Sequence edits to a minibinder against a Sphingobacterium DUF4367 domain-containing protein

The starting design was a helical minibinder of 86 residues, modelled against a DUF4367 domain-containing protein from Sphingobacterium (the sequence used may represent one domain of it). All structures and effects described here were predicted, and none rests on a binding measurement.

Target sequence: MSVLKIIVNKKEVLIPYKFERKYGLVNYIINGKNGAVYYFRKYDEGDFHLAYGTMKEELAGAIIESIKEIHK

Starting design: GEAERREFRRVKRYIDRKLGDLELRARHGKDHRRLRREVRRFEREVERLKRRLGRKYRNAKALRRFLRYALKKIRELRRLVEAALQ

Co-folded model of the target and the binder:
């Protein structure tokens, strides 16, 4: 199981994710509480963005920055 | 040529984006009747595109292979959506 590391309120939080590459798309998929699912998606020529699910902008941004650090 | 490569990139970006969005809605969305209509419309659109670009770029093997592959994936998605509606 792969994990993202983010800093929230000066604390390290580890977030499990699944990686998926399909149709020229990259997805980092995170499962939340109560069956919530979040897709952080990138197209070949674009930046990562929250493509599915609802999340506070600040938290989504922290996750995207962590994804950028590990994505080749 | 160069024009063909630009067209291929543009078409691929469009199809990849559309397939990705439709697949997400199939996995996690709730309005499968509307989704079925959109997938069927997209399938017809890509069929028309394949015919048009096949005539325009008769020697574009990579583009032709991609469009064939895309139609296969669209049809698989259509079957999944139709199964969810049973």
């Amino acid at each position: 199981m792969s994990v993202l590391k983010i800093i929230v309120n000066k604390k390290e939080v580890l977030i499990p994710y699944k990686f998926e590459r399909k149709y020229g798309l990259v997805n980092y998929i995170i499962n939340g509480k109560n069956g919530a699912v979040y897709y952080f998606r990138k197209y070949d020529e674009g930046d990562f963005h929250l493509a599915y699910g609802t999340m506070k902008e600040e938290l989504a941004g922290a996750i995207i920055e962590s994804i950028k650090e590990i994505h080749k | 040529g160069e024009a063909e490569r630009r067209e291929f990139r543009r078409v691929k970006r469009y199809i990849d984006r559309k397939l990705g969005d439709l697949e997400l809605r199939a996995r996690h969305g709730k309005d499968h009747r509307r989704l079925r209509r959109e997938v069927r419309r997209f399938e017809r659109e890509v069929e028309r595109l394949k015919r048009r670009l096949g005539r325009k770029y008769r020697n574009a093997k990579a583009l032709r292979r991609f469009l064939r592959y895309a139609l296969k994936k669209i049809r698989e998605l259509r079957r999944l959506v139709e199964a969810a509606l049973q």

The binder laid its first helix across a set of target strands and the adjoining loops. At the loop end, binder Asp16 and Leu19 rested on target Tyr23, and binder Arg17 on target Tyr43. Near the middle, binder Gly20, Asp21 and Leu24 gathered around target Arg41, while binder Glu23 paired with target Lys22. Farther along, binder Arg27 formed a salt bridge with target Glu20, and binder His28 lay against target Val37, Tyr39 and Tyr52.

Each design was made from, and compared with, the best sequence so far, termed the parent sequence. All edits refer to the binder.

(1) The edit L24F replaced a leucine in the first helix that packed against target Tyr39 and Arg41. With L24F in place, predicted binding fell, and the edit was dropped. The variant could not be placed on the target with confidence, so its contacts are unknown. Phenylalanine preserves hydrophobicity but is larger and more rigid than leucine, and the ring may have fitted poorly between the helix and the target strands.

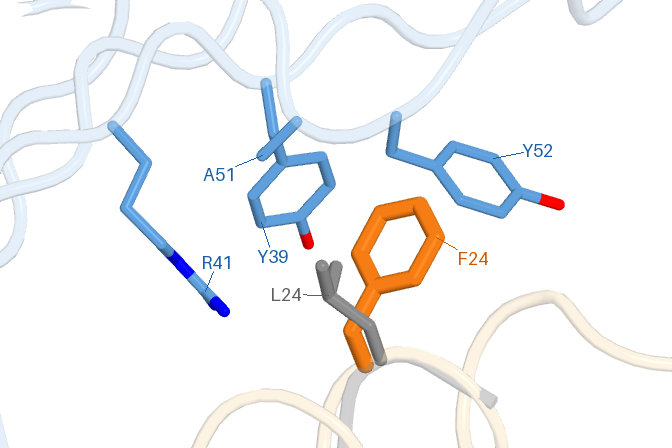
L24F, overlaid on the parent pose near target Tyr39, Arg41, Ala51 and Tyr52, with the old side chain in gray, the new one in orange and target residues in blue. Throughout, dashed lines are the polar contacts of just the one model drawn; some don't hold up in repeat predictions, and the text doesn't count them.

(2) The edit R13F changed a first-helix arginine that had no persistent contact with the target. The binder's predicted affinity held roughly steady after this edit, and the parent sequence was retained. Phe13 likewise made no lasting contact, which suggests that the ring found no surface to cover.

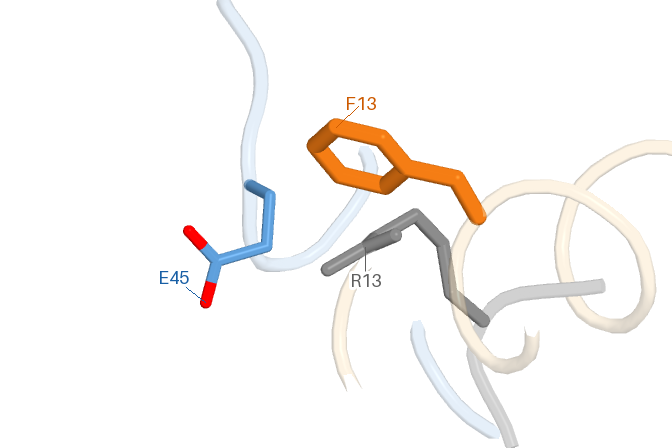
R13F, shown with target Glu45.

(3) In D16Y+E23D, both edits lay in the first helix. Binder Asp16 had touched target Tyr23 while sitting near the like charge of target Asp44, and binder Glu23 had packed on target Lys22 and Tyr23, forming a salt bridge with the lysine. In this variant, the binder's modelled hold on the target was stronger, and it became the parent sequence. Tyr16 spread over target Tyr23, Gly24 and Tyr43, the shorter Asp23 kept the salt bridge and the tyrosine contact, and binder Arg13 now reached target Tyr43. Exchanging a repelled carboxylate for a ring that covers the loops plausibly helped, although the two edits were not separated.

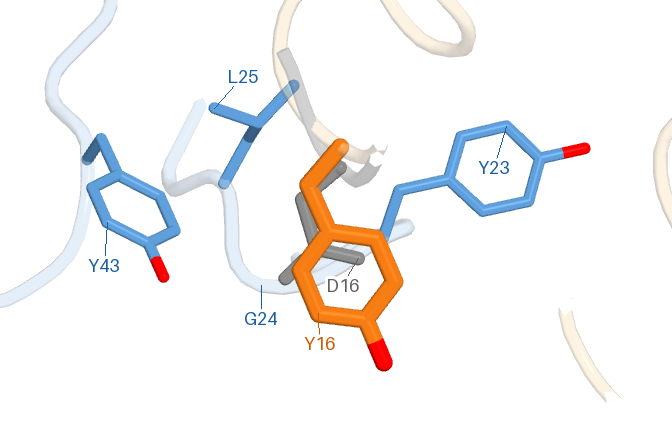
D16Y, shown with target Tyr23, Gly24, Leu25 and Tyr43.

(4) The next design combined K12Q+D21F+L24F. In the parent sequence, Lys12 only grazed target Tyr43, Asp21 only grazed target Arg41, and Leu24 packed against target Tyr39, Arg41 and Tyr52. With these edits in place, predicted binding fell sharply, and all were discarded. No reliable pose emerged. L24F had already been unfavorable alone, and a second ring one turn away, with the loss of an acid near target Arg41, may have compounded the problem.

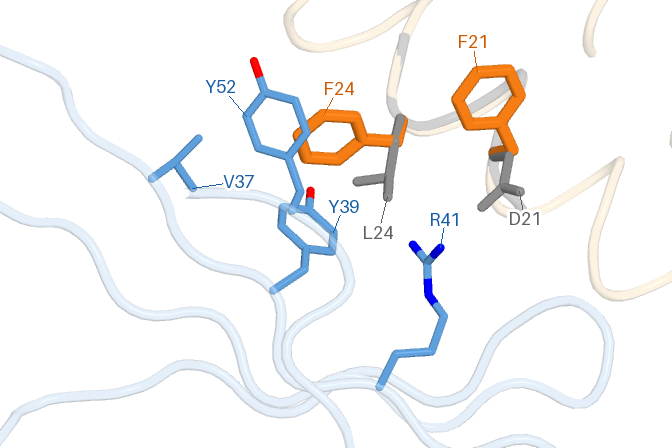
L24F and D21F, shown with target Val37, Tyr39, Arg41 and Tyr52.

(5) The edits R13H+D21N altered an arginine that rested on target Tyr43 and the aspartate at the fringe of target Arg41. The binder so modified had a lower computed affinity, and the parent sequence stood. His13 still packed on target Tyr43, and Asn21 made a hydrogen bond to target Arg41, so the contacts offered no clear explanation. Removing a negative charge near the arginine could have cost more than the hydrogen bond returned, but the histidine may equally have been responsible.

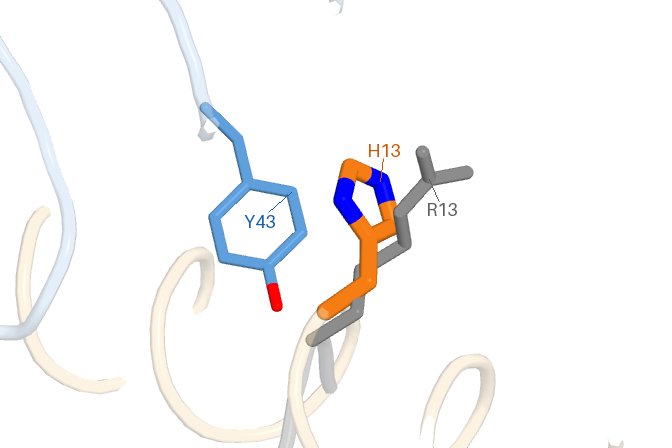
R13H, shown with target Tyr43.

(6) In G20S+H28F, the first edit concerned a glycine in light contact with target Tyr23, Leu25 and Arg41. The second concerned the histidine that lay on target Val37, Tyr39 and Tyr52 and hydrogen-bonded to Tyr39. The variant's predicted hold on the target was stronger, and both edits were carried forward. Ser20 packed against target Leu25 and Tyr43 and hydrogen-bonded to target Arg41 through both backbone and side chain. Phe28 stayed on target Tyr39 and Tyr52 without the hydrogen bond. Elsewhere, binder Lys12 gained a salt bridge with target Asp44, binder Tyr16 shifted from target Tyr23 toward Asp44, and the contacts of binder Arg13 with target Tyr43 and binder Asp23 with target Lys22 were lost. A small hydroxyl side chain probably suited the close approach to the arginine, and a nonpolar ring the paired tyrosines, but their shares of the gain are unknown.

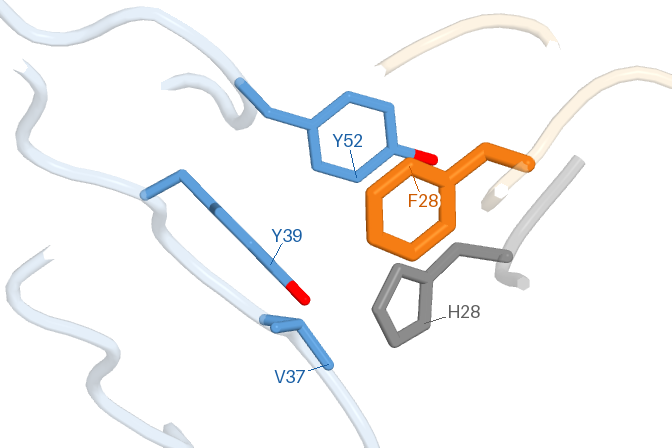
H28F, shown with target Val37, Tyr39 and Tyr52.

(7) The edit F28I replaced the ring that sat on target Tyr39 and Tyr52. With F28I in place, binding was predicted to fall steeply, and Phe28 was kept. The modelling did not settle on a dependable complex. Histidine and phenylalanine had both been accommodated here, so the site appeared to favor a flat aromatic face, which the β-branched isoleucine lacks despite being hydrophobic.

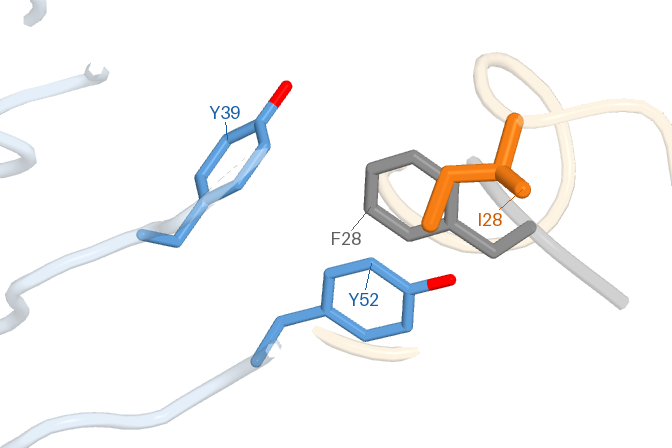
F28I, shown with target Tyr39 and Tyr52.

(8) The design K12R+Y16F+E76P spanned the first and third helices. Binder Lys12 had been paired with target Asp44, Tyr16 had covered target Gly24, Tyr43 and Asp44, and Glu76 had brushed target Tyr23. These edits greatly reduced the predicted affinity, and none was kept. The binding position became uncertain. Proline lacks the amide hydrogen needed within a helix and may have distorted the third helix, although the two conservative edits could also have contributed.

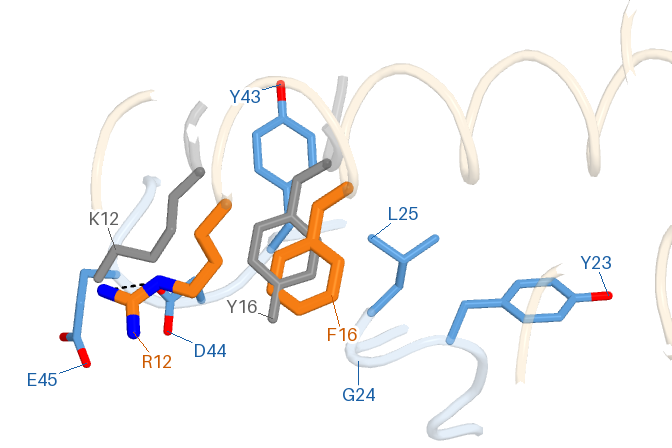
Y16F and K12R, shown with target Tyr23, Gly24, Leu25, Tyr43, Asp44 and Glu45.

(9) The edit A84E lay near the end of the third helix, where the alanine had no regular contact with the target. In the A84E variant, the binder's computed hold was stronger, and this became the parent sequence. Glu84 also stayed clear of the target, leaving the gain unexplained by contacts. An indirect effect is possible, such as tempering the charge of a binder rich in arginine and lysine.

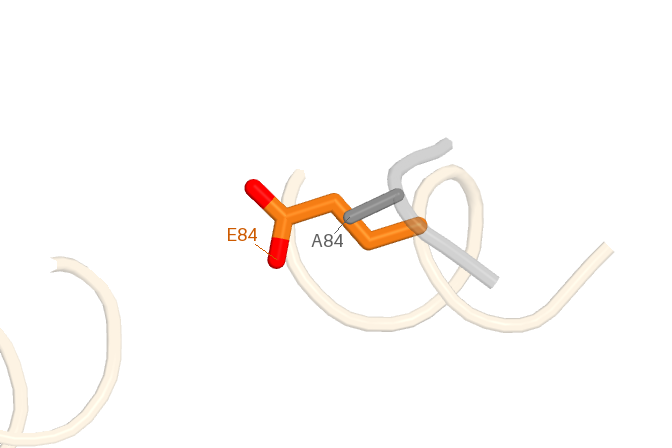
A84E, with no target residue close enough to be drawn.

(10) The edit Y16K replaced the tyrosine lying across target Gly24, Tyr43 and Asp44. With Y16K in place, modelled binding dropped markedly, and the tyrosine was retained. No trustworthy pose was found. Although lysine could in principle pair with target Asp44, the result suggested that the broad tyrosine side chain mattered more at these loops than a complementary charge.

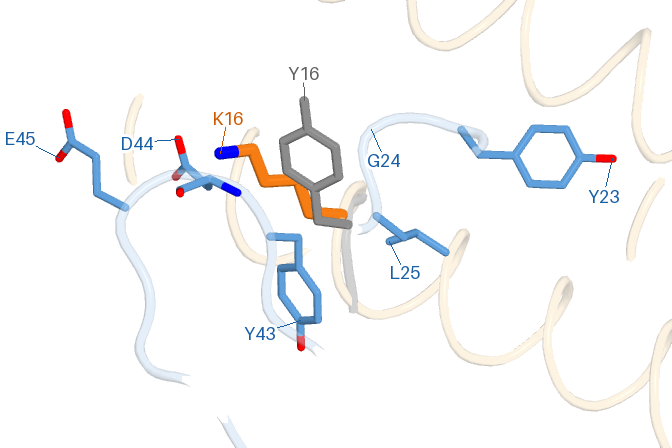
Y16K, overlaid on the parent pose near target Tyr23, Gly24, Leu25, Tyr43, Asp44 and Glu45.

(11) The edit R36S changed a second-helix arginine that did not engage the target consistently. Through this edit the binder lost a positive charge, and its predicted affinity stayed about level, so the parent sequence was unchanged. Ser36 was also outside the interface. Set beside A84E, this indicated that lowering the net charge was not enough in itself to give a gain.

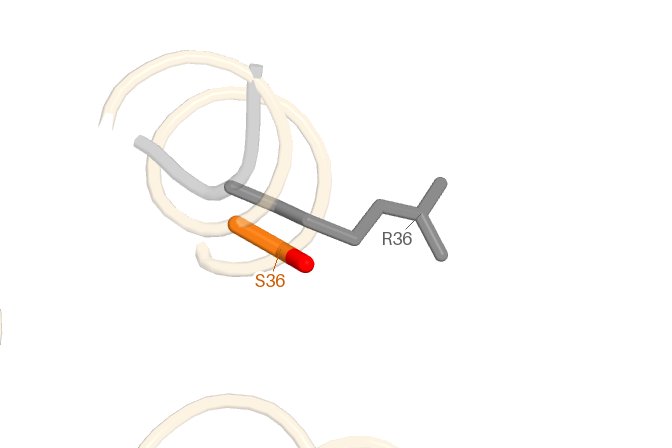
R36S, with no target residue within drawing range.

(12) In H32F+K73Q, the histidine belonged to the second helix and had no stable target contact, whereas the third-helix lysine packed on target Tyr23. The variant's hold on the target was predicted to be weaker, and it was set aside. Phe32 remained off the target, and Gln73 preserved the tyrosine contact. The contacts therefore did not account for the decline, and neither edit could be singled out.

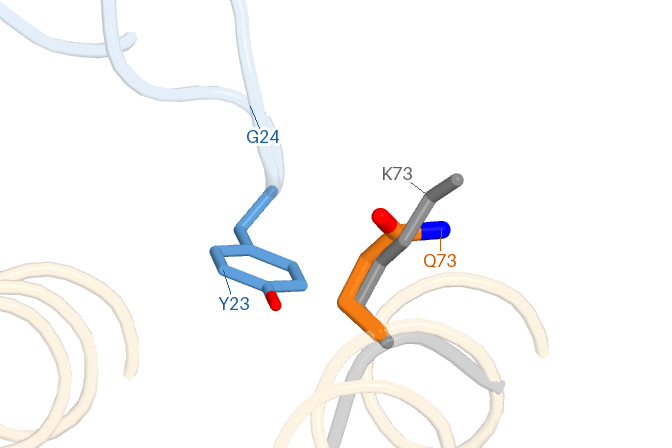
K73Q, shown with target Tyr23 and Gly24.

(13) The edits Y16F+D23E removed a hydroxyl from the ring on target Gly24, Tyr43 and Asp44, and lengthened an acid that now packed on target Tyr23 and Leu25 and formed a salt bridge with target Arg41. With both in place, predicted binding fell heavily, and the design was rejected. Its placement on the target was unresolved. Both designs containing Y16F had now lost a well-defined pose, hinting at a role for the hydroxyl, although that edit was never tested alone. Glu23 had been accommodated in the starting design, but might have been too long once this position had turned toward target Arg41.

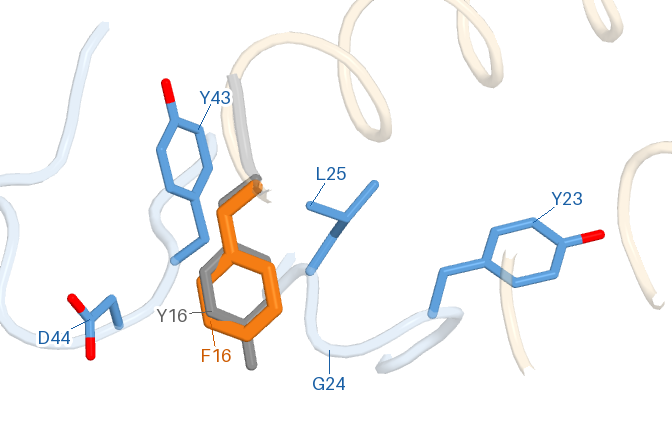
Y16F, overlaid on the parent pose near target Tyr23, Gly24, Leu25, Tyr43 and Asp44.

(14) The edits R64K+K73Q+L80A all lay in the third helix. Arg64 had no sustained target contact, Lys73 packed on target Tyr23, and Leu80 skimmed target Lys22 and Tyr23. With the binder modified in this way, its computed affinity rose, and the design became the parent sequence. Lys64 stayed away from the target, Gln73 kept its packing, and Ala80 only just reached target Tyr23. Binder Arg27 no longer sat near the like charge of target Lys22, while binder Tyr69 lost a hydrogen bond to the backbone of target Gly24. A small repositioning may have eased repulsion, but no single edit can be credited, and K73Q had also been part of the weaker design 12.

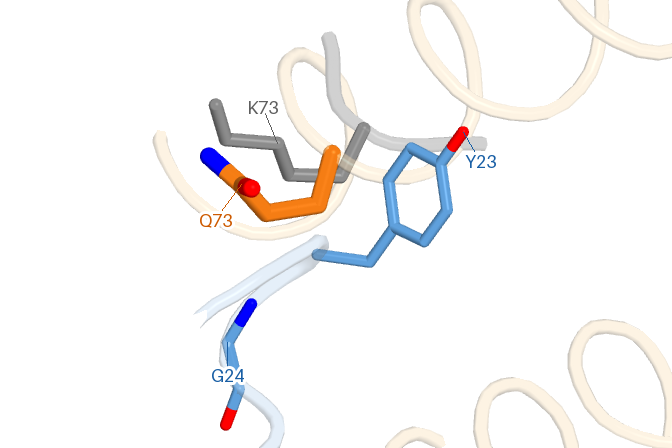
K73Q, shown beside target Tyr23 and Gly24.

(15) The edit F28R put a cation in place of the ring on target Tyr39 and Tyr52. In the F28R variant, the binder's predicted hold was much weaker, and the edit was not adopted. Arg28 touched only target Tyr52. Binder Leu24 picked up a contact with target Tyr39, but binder Arg27 lost its hydrogen bond to that residue. Together with F28I, this supported the inference that an aromatic ring was needed to span the two tyrosines.

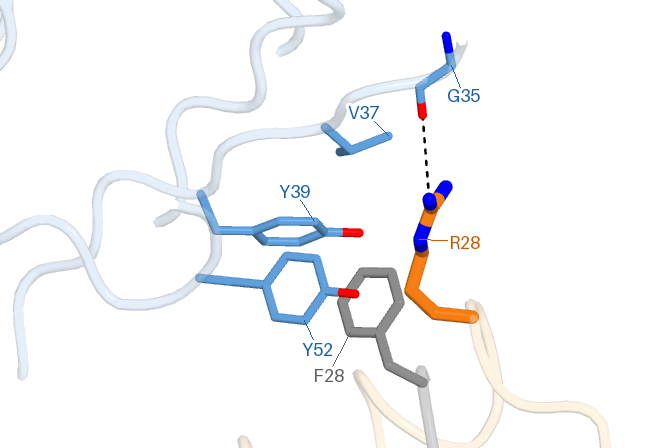
F28R, shown with target Gly35, Val37, Tyr39 and Tyr52.

(16) In D23E+L24R, the edits changed the aspartate that lay on target Tyr23 and Leu25 and paired with target Arg41, and the leucine that packed on target Arg41 and Ala51. With them in place, modelled binding fell substantially, and the parent sequence was kept. The binder adopted a different pose, in which Arg24 had no steady partner. Glu23 retained the salt bridge, hydrogen-bonded to target Tyr43 and His49, and packed on target Tyr43 and Ala51. Placing a positive charge against target Arg41 may have displaced the helix, though D23E could have shared the responsibility. The new hydrogen bonds evidently did not compensate.

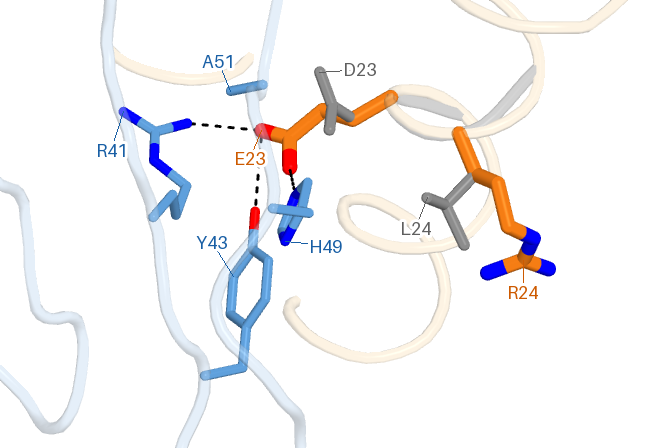
D23E and L24R, with the parent binder overlaid on the new pose near target Arg41, Tyr43, His49 and Ala51.

(17) The edit L77M replaced a third-helix leucine that rested on target Tyr23. The binder's expected affinity was essentially unchanged by this edit, which was not carried forward. Met77 made the same contact, and binder Arg27 again approached the like charge of target Lys22. Either hydrophobic side chain appeared adequate against the tyrosine.

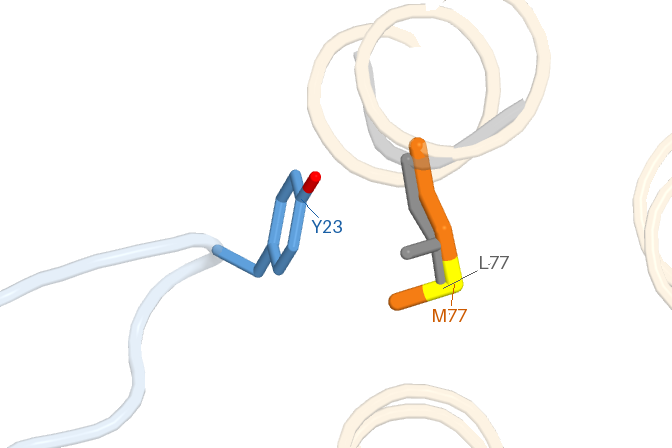
L77M, shown with target Tyr23.

The best design overall was design 14, carrying D16Y+G20S+E23D+H28F+R64K+K73Q+L80A+A84E. It was predicted to bind far better than the starting design, and its interface was modelled with confidence.

Final design: GEAERREFRRVKRYIYRKLSDLDLRARFGKDHRRLRREVRRFEREVERLKRRLGRKYRNAKALKRFLRYALKQIRELRRAVEAELQ

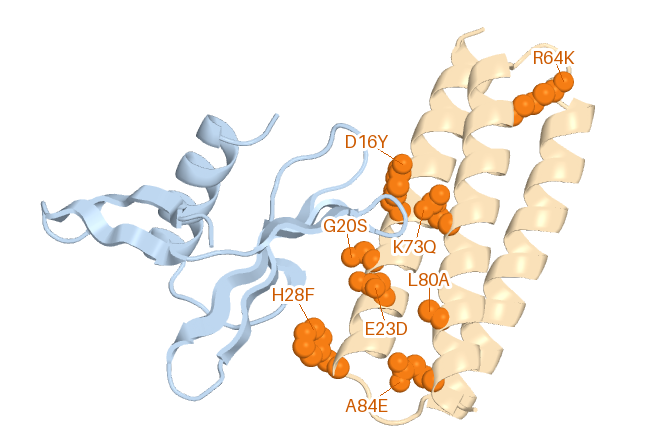
The whole final complex, with the target in pale blue, the binder in pale orange and side chains that differ from the start as orange spheres.

The predictions favored a binder whose first helix carried an aromatic residue toward each end of its contact face: Tyr16 on target Gly24, Tyr43 and Asp44, and Phe28 on target Tyr39 and Tyr52. Between them, target Arg41 was met by a small hydrogen-bonding side chain (Ser20), a short acid (Asp23) and a medium-sized aliphatic residue (Leu24), although the serine and aspartate were never assessed in isolation. Positive residues flanked this core, binder Lys12 pairing with target Asp44 and binder Arg27 with target Glu20. From the third helix, Gln73, Glu76 and Leu77 packed around target Tyr23, with methionine serving about as well at position 77.

The edits most clearly disfavored were lysine at binder position 16, phenylalanine at 24, and isoleucine or arginine at 28. On the weaker evidence of combined edits, the predictions also argued against removing the Tyr16 hydroxyl, lengthening Asp23, neutralizing Asp21, placing arginine at 24 beside target Arg41, or introducing proline into the third helix.